An aspartate flanked by a proline and a methionine puts a negative charge amid largely nonpolar side chains at this site on a DUF2620 family protein from Erysipelotrichaceae. Facing it is a 79-residue minibinder that uses two helices and the loop between them.

Target sequence: MLKIECCGLTALQTKQIIEKKFPGLVETSLDPDMIAARKVKSGDVDFYLGSCMTGGGGSIATAIMVLGYGNCLTVSKQGNCPNEKQIRHLIYSGNHKAFGYVKTHTEQVVPALVQALIDKSEGKPE

Starting binder: SDQRELIHAFSSQLKSYELFLENFNVPDFARAYVIDLKQIFKDFKEDARNYFTDEEVAAIDGKYSDRVARILRRLRAKV

A model of the two together, with the target as the first chain:
């Protein structure tokens, strides 16, 4: 069961989407950004999902400061929301622990992102 | 309950900013946090209208306004 920290502007929306679409597959938490990022760094939690206004600041900034730039991926930016296939490719192409996305992209990004993380953790092909 | 989760999520967001201010001195990120916090408080009050009466929303606004203002002042001092 994956453990995911839901952070940022739409943290509650993210948590609710995950609980509805992936029951029994993901354990979600609503911790302050610093605490969430530290739990990912220690391995107590698997992933950090952080939403913000533009995709380049806010919640993902805390994850960058704690986990390092190379462990964090900006999935979407204002005006540029990737589709499910593009998101899946991003997840399979790296081993990032923290993911940033734009508040208004939450409904599109979160299901595709979490599905890819689950599939990859189960050893499924891209 | 949905009401408790909404309050918890918002309280967690405010703590995120307080911890950021305690642990980092990065002006570029502080600017991003100013933008996001203003939107977070606005969205929280709008979402609260789905679960609380107008009087309760006003109480929520009053309860958190000073804390939000203090966080914004501290963030702006770093920009």
């Amino acid at each position: 069961m994956l453990k995911i920290e839901c952070c940022g502007l739409t943290a509650l929306q993210t948590k609710q989407i995950i609980e509805k679409k992936f029951p029994g597959l993901v354990e979600t938490s609503l911790d302050p950004d610093m605490i969430a990022a530290r739990k990912v760094k220690s391995g107590d939690v698997d992933f950090y999902l952080g939403s913000c206004m533009t995709g380049g600041g806010g919640s993902i900034a805390t994850a960058i400061m704690v986990l390092g730039y190379g462990n964090c991926l900006t999935v979407s930016k204002q005006g540029n929301c990737p589709n499910e296939k593009q998101i899946r490719h991003l997840i399979y192409s790296g081993n990032h622990k923290a993911f940033g996305y734009v508040k208004t992209h939450t409904e599109q990004v979160v299901p595709a992102l979490v599905q890819a993380l689950i599939d990859k953790s189960e050893g499924k092909p891209e | 309950s949905d009401q408790r989760e909404l309050i918890h999520a918002f309280s967690s967001q405010l703590k995120s900013y307080e911890l950021f201010l305690e642990n980092f001195n990065v002006p570029d990120f502080a600017r991003a946090y100013v933008i996001d916090l203003k939107q977070i408080f606005k969205d929280f009050k709008e979402d609260a209208r789905n679960y609380f009466t107008d009087e309760e929303v006003a109480a929520i606004d009053g309860k958190y306004s000073d804390r939000v203002a203090r966080i914004l002042r501290r963030l702006r001092a770093k920009v």

All structures and outcomes here are computed, and none has been measured. Each trial alters the running best, and a substitution is carried forward only if it comes out ahead.

## Trial 1: K15L

Q: Binder Lys15, in the first helix, rests against target Pro32. How does K15L fare?

A: It comes out behind in the prediction. The variant cannot be placed reliably on the target, so its contacts offer no explanation.

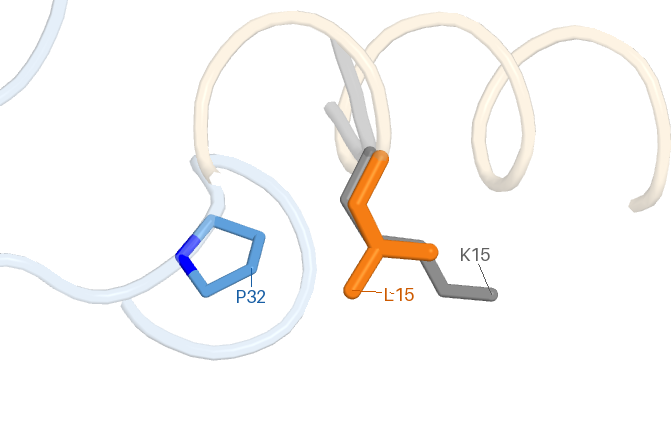
K15L beside target Pro32, with the old side chain gray, the new one orange and the target's residues blue. Throughout, dashed lines are the polar contacts of just the one model drawn; some don't hold up in repeat predictions, and the text doesn't count them.

## Trial 2: D2M

Q: Binder Asp2, early in the first helix, makes no lasting target contact. What does D2M do?

A: It is expected to enhance affinity and is kept. Met2 grazes target Leu12 and Gln16, while binder Gln39 gains contact with target Lys103. Such light contacts probably explain only part of the gain.

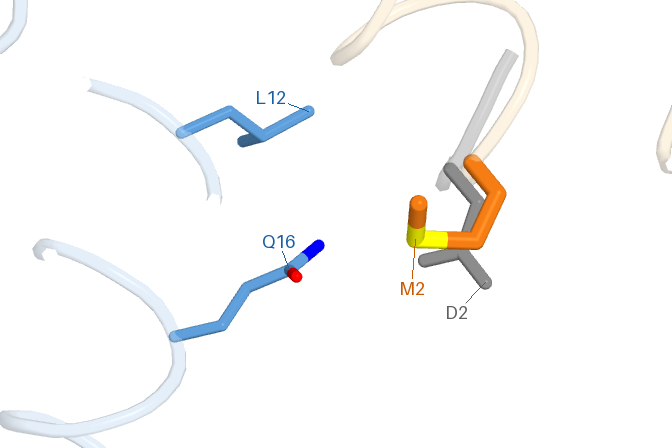
D2M near target Leu12 and Gln16.

## Trial 3: D36Y

Q: In the second helix, binder Asp36 touches target Leu9 and Cys52 and hydrogen-bonds to the backbone of target Met53. What follows from D36Y?

A: The variant comes out far behind in the prediction, with no dependable pose. The bulky ring probably cannot fit where aspartate reaches the backbone.

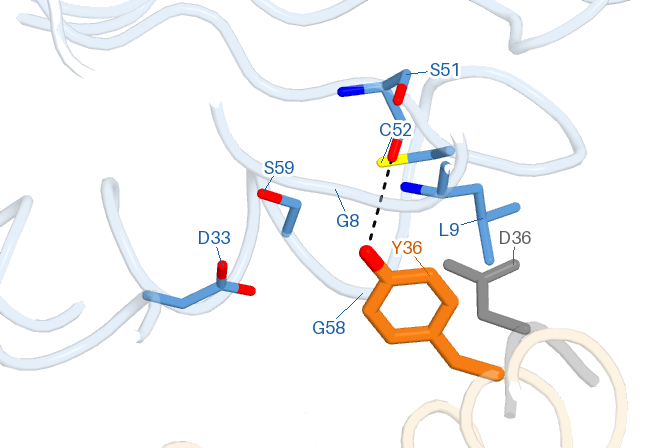
D36Y among target Leu9, Asp33, Cys52 and Gly58.

## Trial 4: D36L

Q: D36L replaces the same backbone-bonding aspartate with a nonpolar residue of similar shape. What happens?

A: This is expected to reduce affinity greatly, and no convincing complex emerges. Leucine's side chain cannot hydrogen-bond, suggesting that bulk alone is not the problem here.

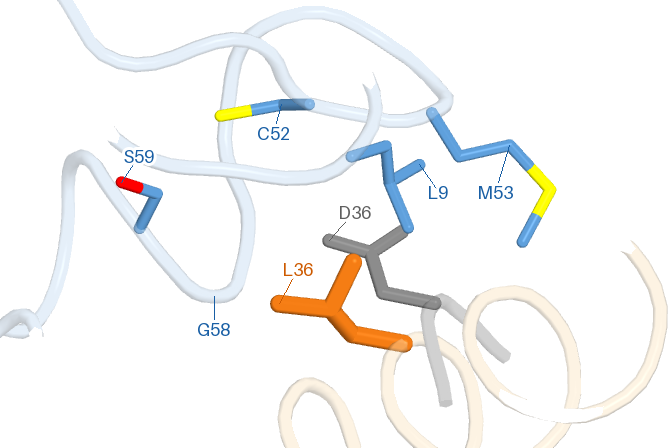
D36L with target Leu9, Cys52 and Met53.

## Trial 5: S16Y

Q: Binder Ser16, in the first helix, nestles against target Asp33 and hydrogen-bonds to its backbone and side chain. How does S16Y compare?

A: It falls far behind in the prediction, and its placement is uncertain. Tyrosine keeps a hydroxyl but likely holds it too far out to reproduce serine's bonds.

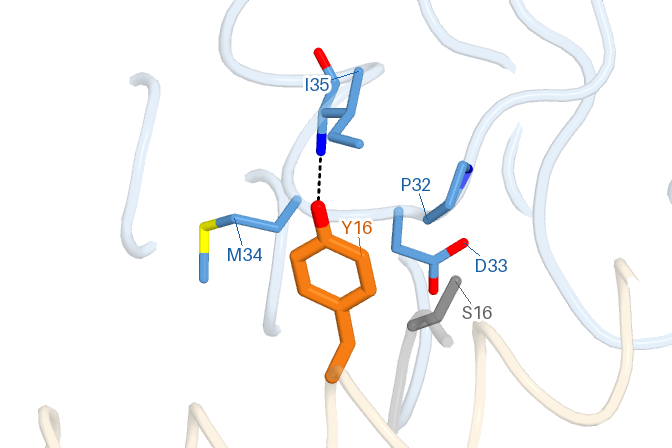
S16Y beside target Pro32, Asp33, Met34 and Ile35.

## Trial 6: S16K

Q: S16K puts a positive charge where serine bonds to target Asp33. What is the effect?

A: Affinity is expected to drop sharply. No reliable pose results, and charge attraction apparently cannot replace a short, close-fitting hydroxyl.

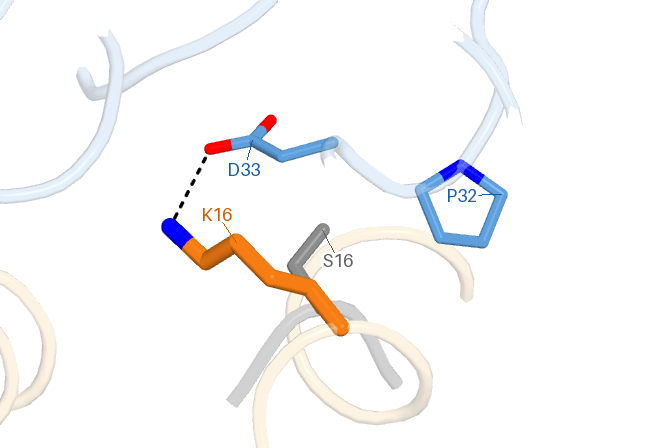
S16K next to target Pro32 and Asp33.

## Trial 7: K15L with Met2

Q: Binder Lys15 still lies against target Pro32. How does K15L do now that the running best carries Met2?

A: It comes out far behind in the prediction. Leucine also touches Pro32, so the contacts leave this unexplained. Both trials at this position hint that lysine offers something beyond packing, perhaps its charge.

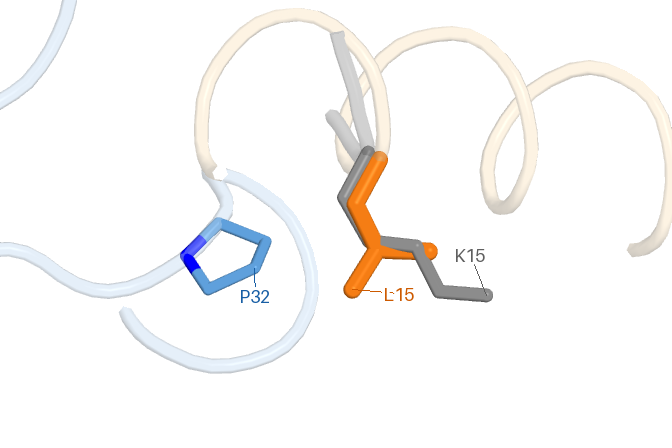
K15L alongside target Pro32.

## Trial 8: S16M

Q: What if S16M swaps the serine bonded to target Asp33 for a flexible, uncharged side chain?

A: A large reduction in affinity is expected, again without a trustworthy pose. Three chemically different replacements, all larger, suggest that this position needs serine's small size, its hydrogen bonds or both.

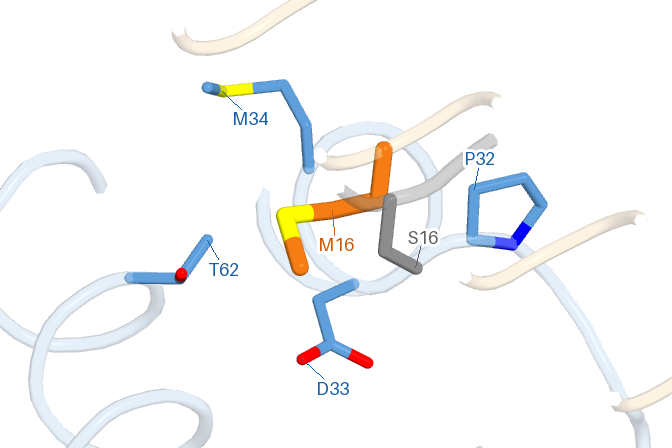
S16M with target Pro32, Asp33, Met34 and Thr62.

## Trial 9: E5R

Q: Binder Glu5, in the first helix, forms a salt bridge with target Lys15. What does reversing the charge with E5R do?

A: The prediction puts it far behind. Arg5 touches target Leu12 and pairs with target Glu19, but sits near the positive target Lys15. That repulsion may outweigh the new salt bridge.

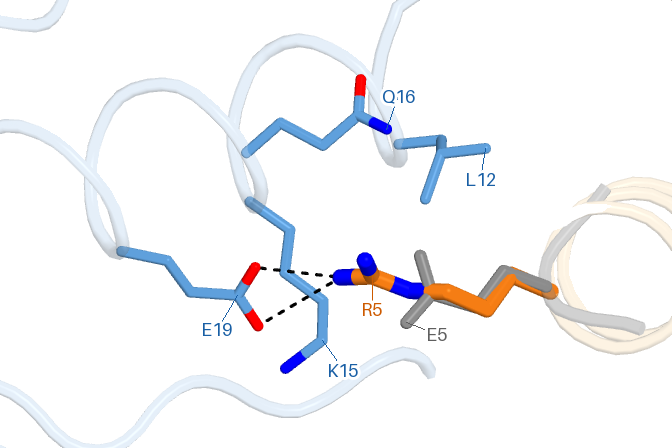
E5R among target Leu12, Lys15, Gln16 and Glu19.

## Trial 10: F24I

Q: Phe24, in the binder's loop, leans on target Met34 and Met65. How does F24I fare?

A: It is expected to reduce affinity substantially. Ile24 reaches only Met65, and although binder Phe20 joins it there, binder Ser12, Gln13 and Ser16 lose hydrogen bonds. By spanning the methionines, the ring may help seat the first helix.

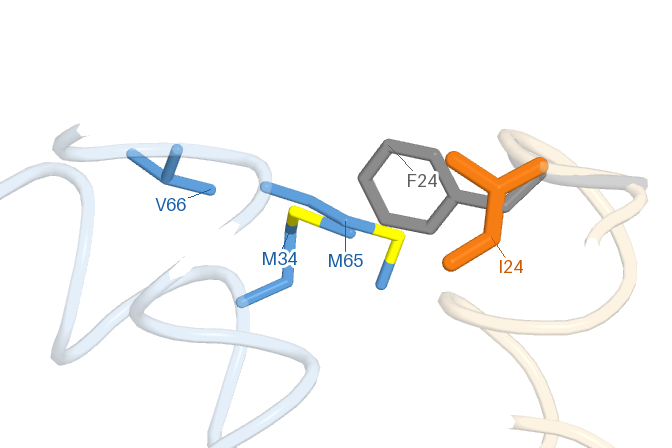
F24I near target Met34, Met65 and Val66.

## Trial 11: V26W

Q: Binder Val26, also in the loop, contacts target Met65. What comes of enlarging it with V26W?

A: The variant comes out behind in the prediction. Trp26 keeps the Met65 contact, and binder Phe20 gains one. The contacts show no clear cause, though the large ring may strain the loop.

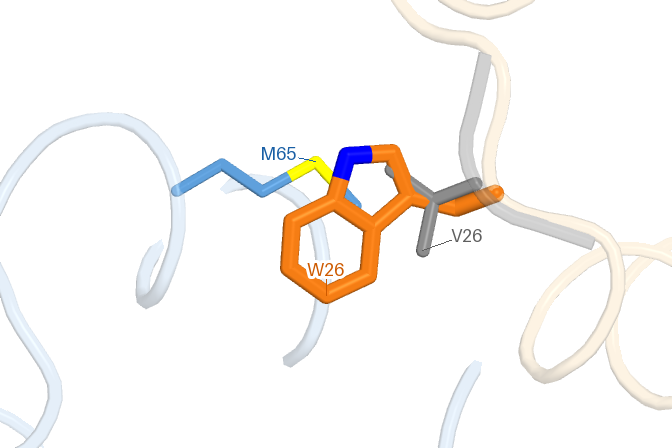
V26W beside target Met65.

## Trial 12: A32I

Q: Binder Ala32, in the second helix, sits against target Gly57. What does A32I change?

A: Reduced affinity is expected. Ile32 still meets Gly57, but binder Ile35, Asp36 and Gln39 lose contact with target Met53, Cys52 and Lys103, respectively. The extra bulk probably nudges the helix outward.

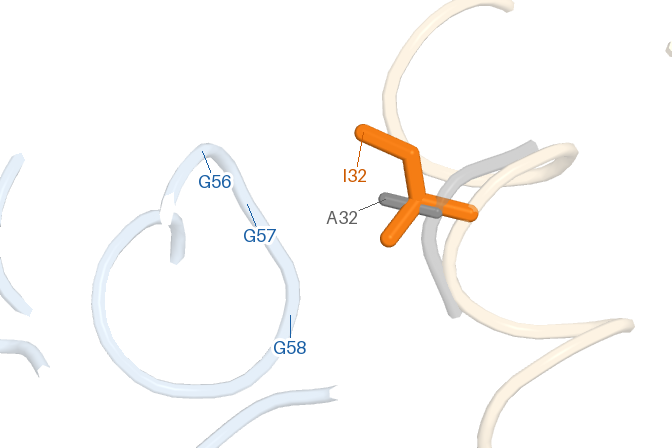
A32I facing target Gly56, Gly57 and Gly58.

## Trial 13: S12V

Q: Binder Ser12, in the first helix, hydrogen-bonds to the backbone of target Asp31. How does S12V compare?

A: It comes out ahead in the prediction and joins Met2 in the running best. Val12 covers target Leu30, Asp31 and Pro32, and binder Leu19 also reaches Pro32. This packing seems to outweigh losing serine's bond, binder Glu5's salt bridge and binder His8's bond to the target backbone.

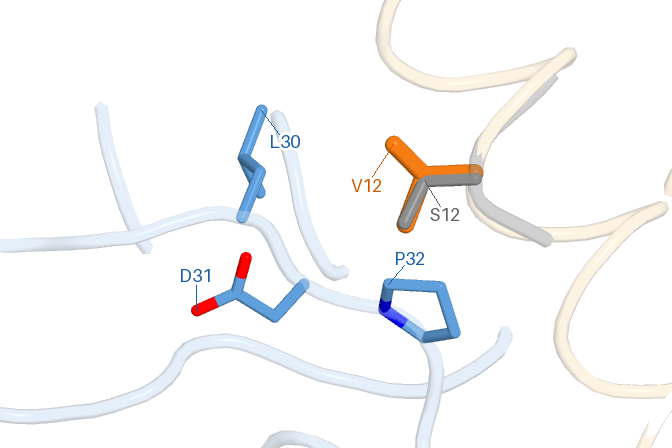
S12V with target Leu30, Asp31 and Pro32.

## Trial 14: F29A

Q: Binder Phe29, in the second helix, presses on target Ala61 and Met65. What happens when F29A removes the ring?

A: The substitution is expected to enhance affinity and is carried forward. Ala29 only brushes target Gly58, Ala61 and Met65, while binder Gln13 trades a backbone bond with target Leu9 for contact with target Gly8. The binder may settle more comfortably, though the contacts do not establish why.

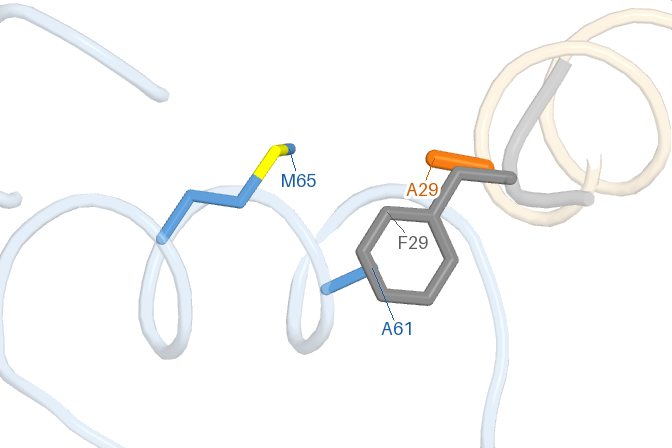
F29A near target Ala61 and Met65.

## Trial 15: V12K

Q: Binder Val12 now rests on target Asp31 and Pro32. What does V12K do?

A: It lands far behind in the prediction. Lys12 touches target Leu30, Asp31 and Pro32 without forming a salt bridge. Binder Gln13 reverses its trade, and binder Gln39 leaves target Leu9. A long, charged side chain probably fits less well than compact valine.

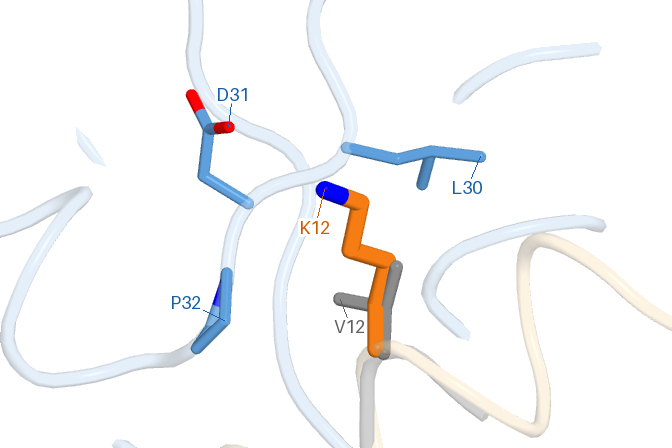
V12K beside target Leu30, Asp31 and Pro32.

## Trial 16: V12R

Q: V12R puts arginine where valine meets target Asp31 and Pro32. How does it fare?

A: It is expected to reduce affinity markedly. Arg12 bonds to the backbone of target Leu30 and touches Leu30 and Pro32, but binder Glu5 and Gln39 lose target Leu12 and Leu9, respectively. As with lysine, accommodating a long side chain seems to cost packing elsewhere.

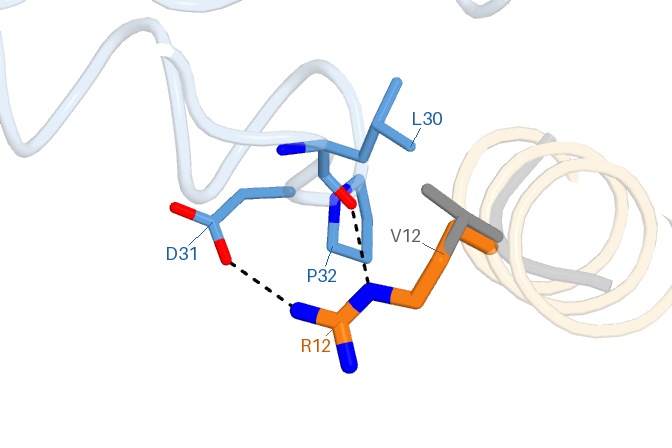
V12R alongside target Leu30, Asp31 and Pro32.

## Trial 17: D36I

Q: Binder Asp36 still touches target Leu9 and Cys52 and bonds to the backbone of target Met53. What is the effect of D36I?

A: It comes out far behind in the prediction, with no credible pose. As with tyrosine and leucine, losing aspartate's hydrogen bond is the likely cause.

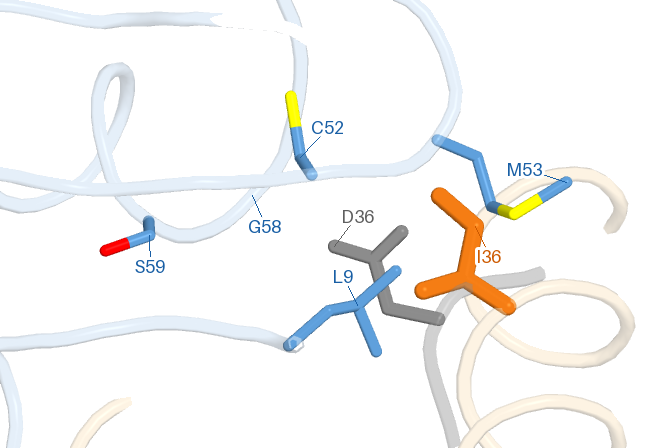
D36I laid onto the earlier design's pose, near target Leu9, Cys52 and Met53.

## What this target wants

The overall best, D2M/S12V/F29A, comes out far ahead of the start in the prediction, with a confidently modelled interface.

Final binder: SMQRELIHAFSVQLKSYELFLENFNVPDAARAYVIDLKQIFKDFKEDARNYFTDEEVAAIDGKYSDRVARILRRLRAKV

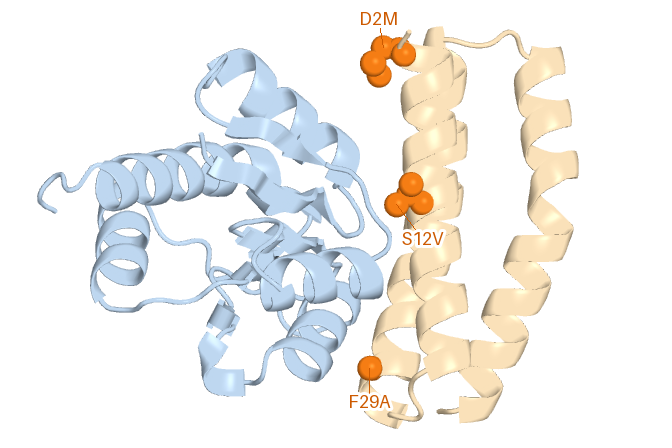
The final complex, with the target pale blue, the binder pale orange and the side chains changed by D2M/S12V/F29A as orange spheres.

The predictions favor short polar anchors on the binder: Ser16 against target Asp33, and Asp36 against the backbone of target Met53. Around them, they favor nonpolar side chains sized to fit, with compact Val12 on target Pro32, aromatic Phe24 across target Met34 and Met65, modest Val26 in the loop, and small alanines at binder positions 29 and 32. Elsewhere on the binder they prefer Met2, Glu5 and Lys15 to the alternatives tried.

They disfavor bulky or nonpolar replacements for either anchor, long positive side chains at binder positions 5 and 12, and extra bulk at 26 and 32. A new contact is no guarantee of better predicted binding, especially when it disturbs others.